Recognition of thioredoxin by a designed minibinder

A tryptophan lies just ahead of the two active-site cysteines of thioredoxin, a small protein that reduces disulfides. Its broad indole ring was the landmark of the site addressed here by a minibinder of 94 residues.

The target sequence: MSQNELKFTNETINSATNVLVAVKATWCGPCQTLTPILEELQSEGHPIYLLDADEHGDFVGMNAIRSVPTMIVFRNGQEVTRTSGLKTKEEIVQLLNKE

The starting binder: NHKLSFSKKDLMAIKRRILFYLYGNNGAMTKEELMAAIDKAIKEADKESAKKLKEIRKIAKKYVKKVEKLAKDDPKHDDLADEARDEIEAVIYQ

Modelled complex:
Amino acid sequence: MSQNELKFTNETINSATNVLVAVKATWCGPCQTLTPILEELQSEGHPIYLLDADEHGDFVGMNAIRSVPTMIVFRNGQEVTRTSGLKTKEEIVQLLNKE
Amino acid sequence: NHKLSFSKKDLMAIKRRILFYLYGNNGAMTKEELMAAIDKAIKEADKESAKKLKEIRKIAKKYVKKVEKLAKDDPKHDDLADEARDEIEAVIYQ
């Protein structure tokens, strides 16, 4: 389990000008492809958190997440967009930059 | 197996996986993978949790069969998943 998952809280979302939260699961085939892409973007400094759905059932329920993988962009505590399914690195950057 | 007690959290994880499948399952798992995961949980669970998981398995089979009849984008996926949620939760919290 990554340190990003252990440090994630509601304050993370509320205090961030821009953040992408990606919900995944170990049993999810497309998530296996998506995870290294997200980790690469994280290492490049993008504000991305990866959450395991089975470790963050409260987040899944509160945000009405109905599939994995799902990515939600929050700005100043407010959801501005979400998408589900596999995405390319470029598409993920576009989500973070979407106005 | 794992020496750890099987908990309500573990039952909720199985519920969550079933619901993800029923809501339209963006290719995250096959029917066979879903049913195998439930069977594995039954095998690893304590006596009380295994009883609940066997009931949950019956519910999962029923709703999987119902959603197989639907077109991929049919809004009834949501209705059936919500019905399944209610039935599964009734088992978990009994």

All structures and binding effects described here were computed, and none was measured.

In the starting model, the tryptophan, W27, touched the binder's R17 and F20 in helix 1 and M29 in the following loop. F20 also reached target A53, V60, I65, R66, S67 and V68. Binder R16 formed a salt bridge with target D54, while binder Y23 and D78 met target R66. A script chose the mutations, all in the binder, and applied each set to the best design so far, called the working design.

Trial 1 made Y23→S in helix 1, where the tyrosine had leaned on target R66. The variant was a better predicted binder and became the working design. Serine still touched R66, which gained packing from binder D78 and a salt bridge with binder D82, and binder N26 reached target G85. Removing the ring may have let the arginine settle nearer the acidic side chains of helix 4.

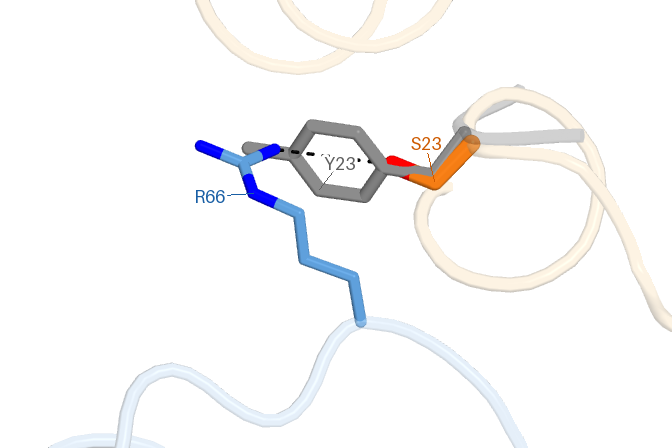
Y23→S beside target R66, with the old side chain in gray, the new one in orange and the target in blue. Dashes in these pictures mark polar contacts in a single prediction; some don't hold up in repeat predictions, and the text doesn't count them.

Trial 2 tested R16→Y, replacing a helix 1 arginine that lay against target A53 and paired with D54. This was predicted to weaken binding. The tyrosine lay over target G57, V60 and G61 and hydrogen-bonded to the G61 backbone. Binder M12 reached G57, and A13 and R17 took up D54, but S23 lost target R66 and N26 lost target S67 and G85. Those losses may have outweighed the local gains.

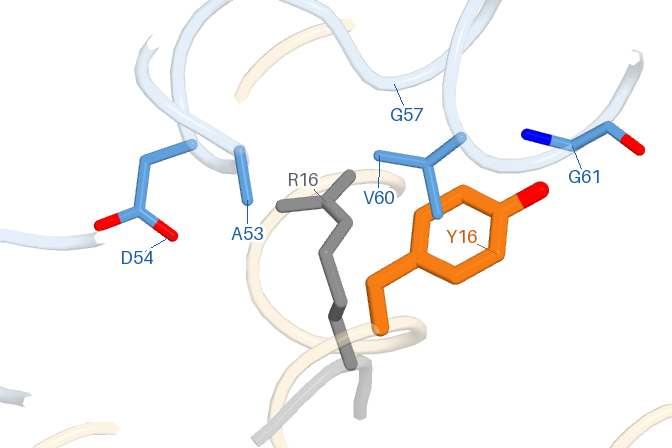
R16→Y with target A53, D54, G57, V60 and G61.

Trial 3 combined R17→M + A28→H. The arginine had rested on target W27, while the loop alanine had sat against target C28 and shared a backbone hydrogen bond with G29. A large predicted loss followed, and the binder could not be placed reliably on the target. Histidine may have been too bulky where the two backbones met, although either mutation could have been responsible.

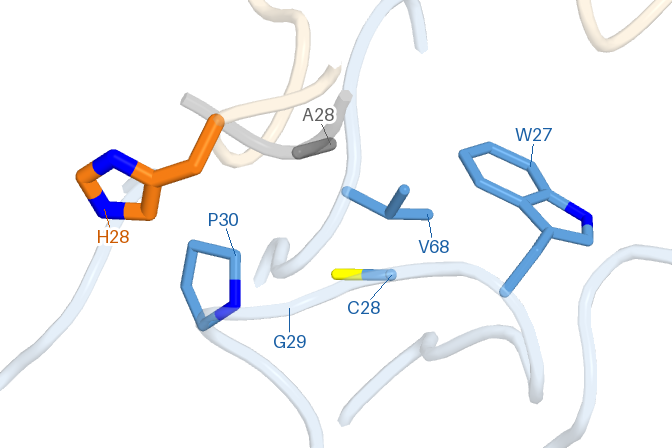
A28→H, overlaid on the earlier pose, with target W27, C28, G29, P30 and V68.

In trial 4, M12→K + M29→Q changed a helix 1 methionine with no steady target contact and the loop methionine beside target W27. The predicted effect was positive, and both mutations were carried forward. Q29 still lay against W27, K12 had no settled partner, and binder N26 lost target G85. Polar side chains may have suited these positions, but the contacts did not explain the gain or show which mutation supplied it.

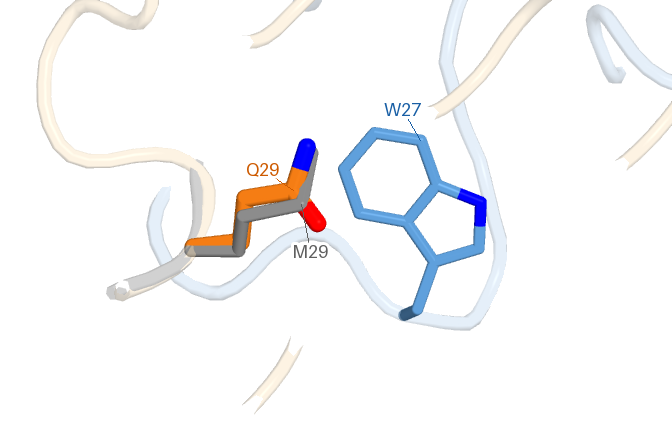
M29→Q next to target W27.

Trial 5 introduced R17→M + A28→V, altering the arginine on target W27 and the alanine against target C28 and G29. The variant was a much poorer predicted binder, with no dependable model of the complex. Valine branches close to the backbone and could have crowded the loop, but R17→M, shared with trial 3, was an equally possible cause.

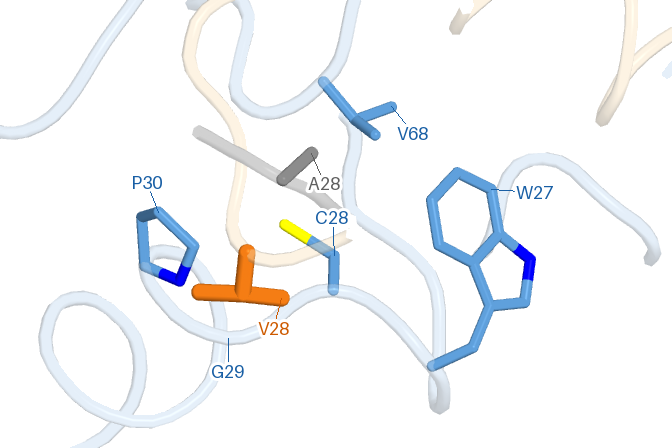
A28→V, superimposed on the earlier pose, near target W27, C28, G29, P30 and V68.

Trial 6 made A13→R + L19→F + F20→D in helix 1. A13 and L19 had only grazed target D54 and R66, respectively, whereas F20 had occupied the patch formed by target W27, V60, I65, V68 and their neighbors. The set was expected to reduce affinity sharply, and the bound arrangement became uncertain. A carboxylate in a largely nonpolar site was the likeliest cause, since it would shed water with little compensation, though it was not tested alone.

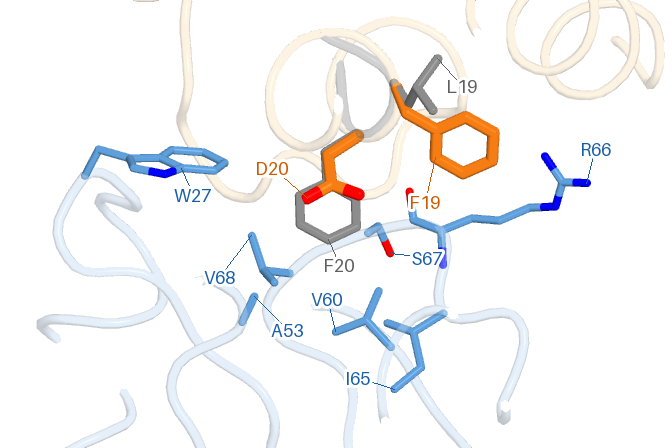
L19→F + F20→D, overlaid on the earlier pose, with target W27, A53, V60 and I65 through V68.

Trial 7 paired Q29→Y + D78→I. The glutamine had touched target W27, and the helix 4 aspartate had formed a salt bridge with target R66. The predicted effect was strongly negative, and no trustworthy complex emerged. Isoleucine could not replace the charge pairing, and tyrosine may have crowded the tryptophan, but the two effects could not be separated.

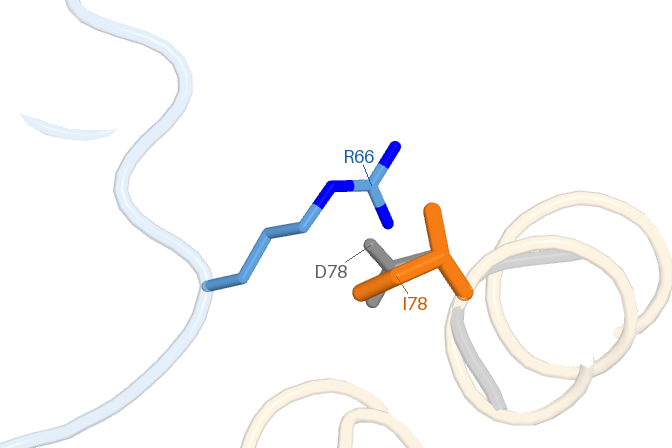
D78→I, placed on the earlier pose, beside target R66.

Trial 9 aside from its position in the series shared nothing with trial 8, which made A13→L + G24→E + A28→E. A13 and the loop residue G24 had brushed target D54 and S67, respectively, and A28 had fitted against target C28 and G29. These mutations were predicted to weaken binding greatly, leaving the binder's position unresolved. Glutamate may have been too large at position 28, and losing the glycine may also have strained the loop.

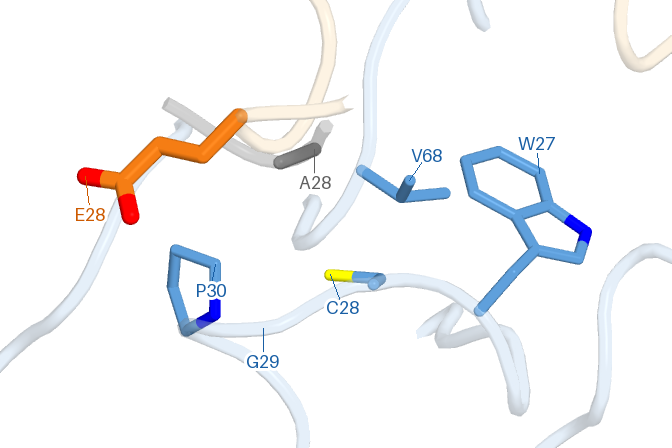
A28→E with target W27, C28, G29, P30 and V68.

Trial 9 applied R16→Y to a working design that now held K12 and Q29. The arginine had touched target A53, hydrogen-bonded to its backbone and paired with D54. Predicted binding was essentially unchanged, and the mutation was not kept. Tyrosine covered target G57 and V60, while binder A13 met D54. The new packing apparently balanced the lost polar contacts, and the contrast with trial 2 suggested that this exchange depended on the rest of the binder.

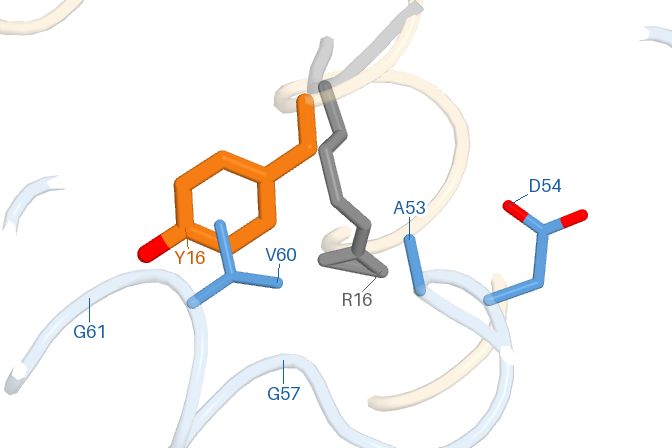
R16→Y among target A53, D54, G57, V60 and G61.

Trial 10 changed only the loop alanine against target C28 and G29, with A28→L. The result was a large predicted loss, without a reliable bound structure. This single mutation showed that a change at position 28 was enough to disrupt the modelled interface. A hydrogen bond between backbones requires a close approach, which probably left room for a methyl group but not for leucine.

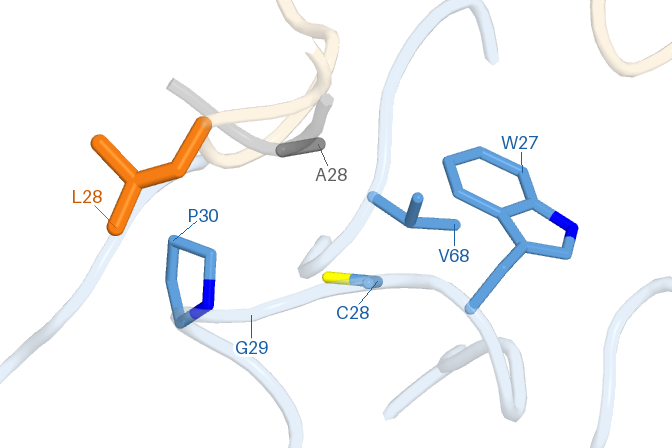
A28→L, overlaid on the earlier pose, with target W27, C28, G29, P30 and V68.

Trial 11 made K47→P in helix 3, where the lysine had no lasting contact with the target. The predicted effect was neutral, and the working design stayed as it was. Proline found no target partner either. Although it often disturbs helices, any disturbance here apparently did not reach the interface.

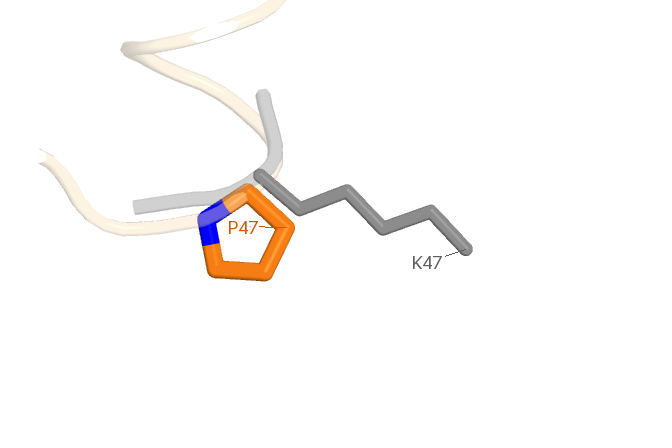
K47→P, with no target residue near enough to be drawn.

Trial 12 combined L4→K + R16→Y + G27→E. In the binder's loops, L4 had lacked a steady partner and G27 had skimmed target P30, while R16 had engaged target A53 and D54. The combination was predicted to strengthen binding and became the working design. Y16 lay across target G57, V60 and G61, where the glycines offered an open helix surface suitable for a flat ring. K4 remained free of the target, and E27 still only skimmed P30. Binder K9, K12 and A13 gained packing against target E55, G57 and D54, respectively, and binder R85 was no longer close to the like charge of target R66. Better seating of helix 1 and less repulsion may explain the gain, which could not be assigned to any one mutation.

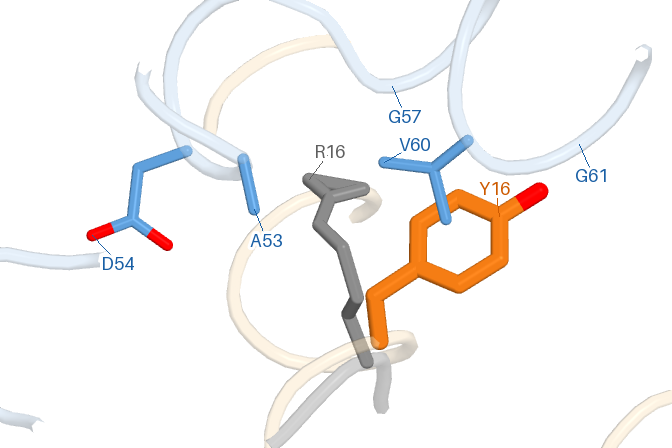
R16→Y beside target A53, D54, G57, V60 and G61.

Trial 13 tested K12→S, shortening a lysine that by then touched target G57 and formed a salt bridge with D58. Expected affinity stayed about the same, and K12 was retained. Serine held neither contact, so the lysine's interactions were probably worth little, as is common for salt bridges exposed to water.

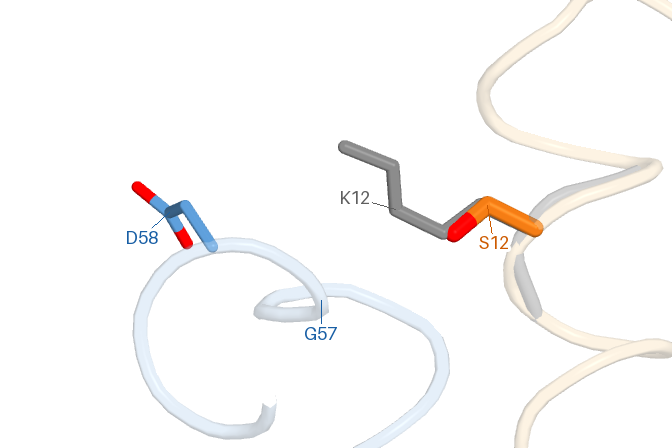
K12→S with target G57 and D58.

Trial 14 altered consecutive loop residues with E27→I + A28→T + Q29→E. The first had lightly touched target P30, the second had met C28 and G29, and the third had rested on W27. This was a far poorer predicted binder, for which no clear binding mode was found. Branched threonine fitted the pattern of crowding at position 28, although its mutated neighbors may have contributed.

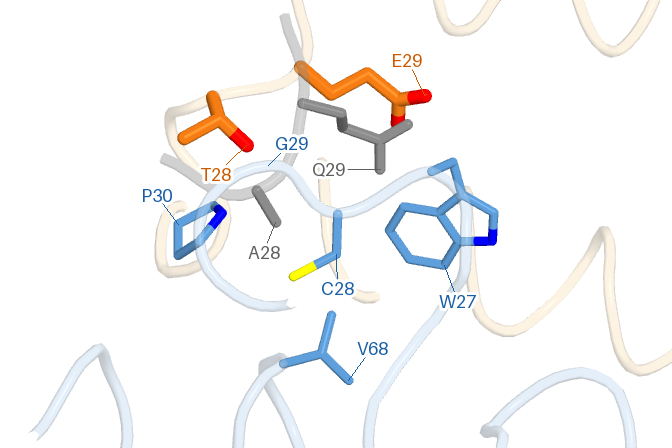
A28→T + Q29→E near target W27, C28, G29, P30 and V68.

In trial 15, R17→M + F20→Y changed two helix 1 partners of target W27, including the phenylalanine in the nonpolar patch. Affinity was expected to fall steeply, and the model gave no dependable new contacts. The added hydroxyl may have lacked room or a hydrogen-bonding partner, but the accompanying loss of R17 prevented a verdict on tyrosine itself.

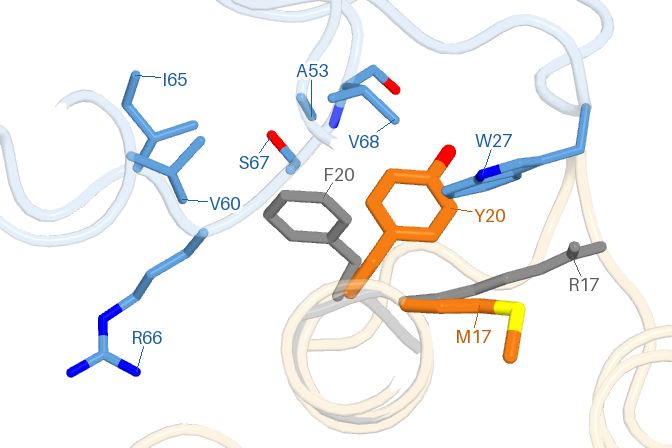
R17→M + F20→Y, superimposed on the earlier pose, with target W27, A53, V60 and I65 through V68.

Trial 16 made R17→Y + A81→K, replacing the arginine on target W27 and a helix 4 alanine at the fringe of target R66. The predicted loss was large, and the binder's placement was uncertain. Tyrosine may not have reproduced the arginine's fit on the indole, and the new lysine may have repelled R66.

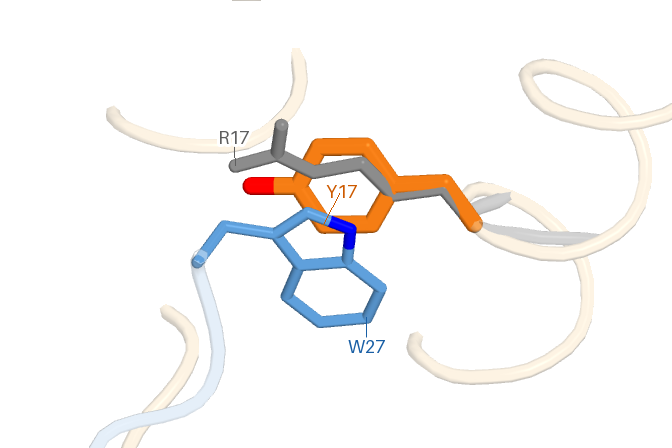
R17→Y, placed on the earlier pose, next to target W27.

Trial 17 trimmed the same arginine on target W27 with R17→A alone. This was predicted to weaken binding severely, and no convincing complex remained. The result isolated the importance of R17. Its flat, positive guanidinium group probably made a cation–π interaction with the indole, which neither alanine nor the methionine and tyrosine tried earlier could supply.

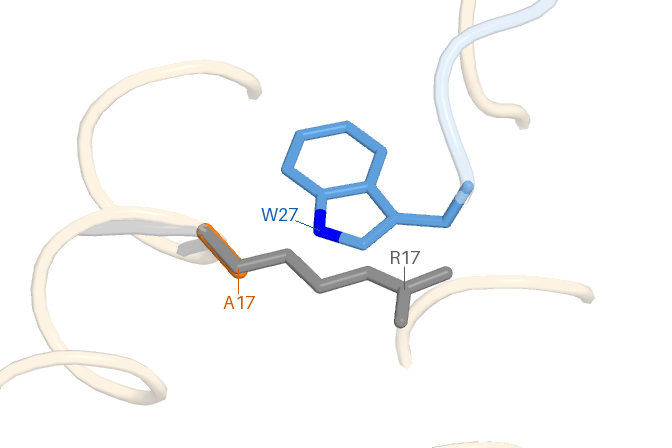
R17→A, overlaid on the earlier pose, with target W27.

Trial 18 joined R17→L + S23→Q, at the arginine against target W27 and the serine just within reach of target R66. The predicted effect was strongly negative, again without a well-defined complex. Loss of the arginine could have sufficed, as leucine offered nonpolar bulk but no charge. The influence of the glutamine remained unknown.

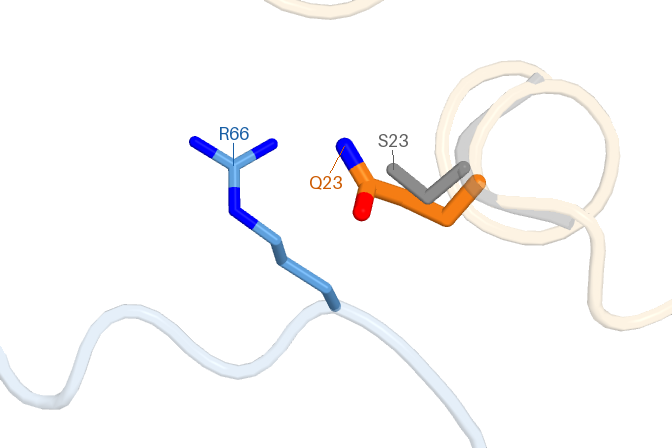
S23→Q, superimposed on the earlier pose, beside target R66.

Trial 19 made N25→D + Q29→N + D82→M. In the loop, N25 had touched target S67 and hydrogen-bonded to the V68 backbone, and Q29 had lain on W27. In helix 4, D82 had paired with target R66. The variant was a much poorer predicted binder. D25 and N29 preserved their predecessors' contacts, but M82 only grazed R66. Binder A28 gained packing with target V68 while losing its backbone hydrogen bond to G29, and binder K12 no longer lay against target G57. The missing salt bridge and a shifted loop were plausible causes, though no single mutation could be blamed.

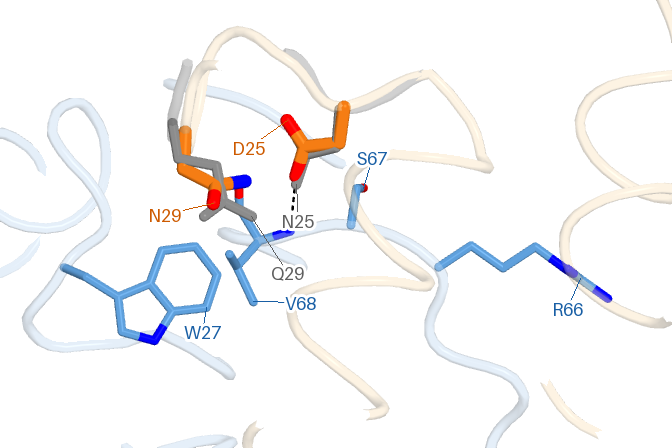
N25→D + Q29→N with target W27, R66, S67 and V68.

The best design overall came from trial 12 and carried L4→K + M12→K + R16→Y + Y23→S + G27→E + M29→Q. It was a far better predicted binder than the starting design, and its interface was modelled with confidence.

Its sequence: NHKKSFSKKDLKAIKYRILFYLSGNNEAQTKEELMAAIDKAIKEADKESAKKLKEIRKIAKKYVKKVEKLAKDDPKHDDLADEARDEIEAVIYQ

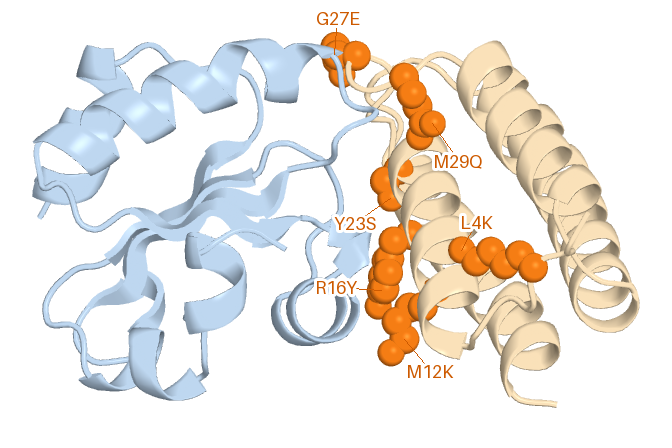
The whole final complex, with thioredoxin in pale blue, the binder in pale orange and the side chains that differ from the start as orange spheres.

The predictions favored a binder built around target W27, with arginine at position 17 against the indole, phenylalanine at 20 in the adjoining nonpolar patch, and a small alanine at 28 where the loop met the active-site backbone. Single mutations supported the roles of R17 and A28, whereas the case for F20 rested on its contacts and on combined mutations. Binder N25 and Q29 completed the loop's contacts with target S67, V68 and W27.

Around that center, the predictions favored serine over tyrosine at binder position 23, and aspartates at 78 and 82 facing target R66. Tyrosine at 16 was part of a predicted gain only alongside other mutations, while positions 12 and 47 tolerated the changes tried. The predictions argued most firmly against replacing R17 or enlarging A28 and, less directly, against putting a charge at position 20 or removing the acidic partners of target R66.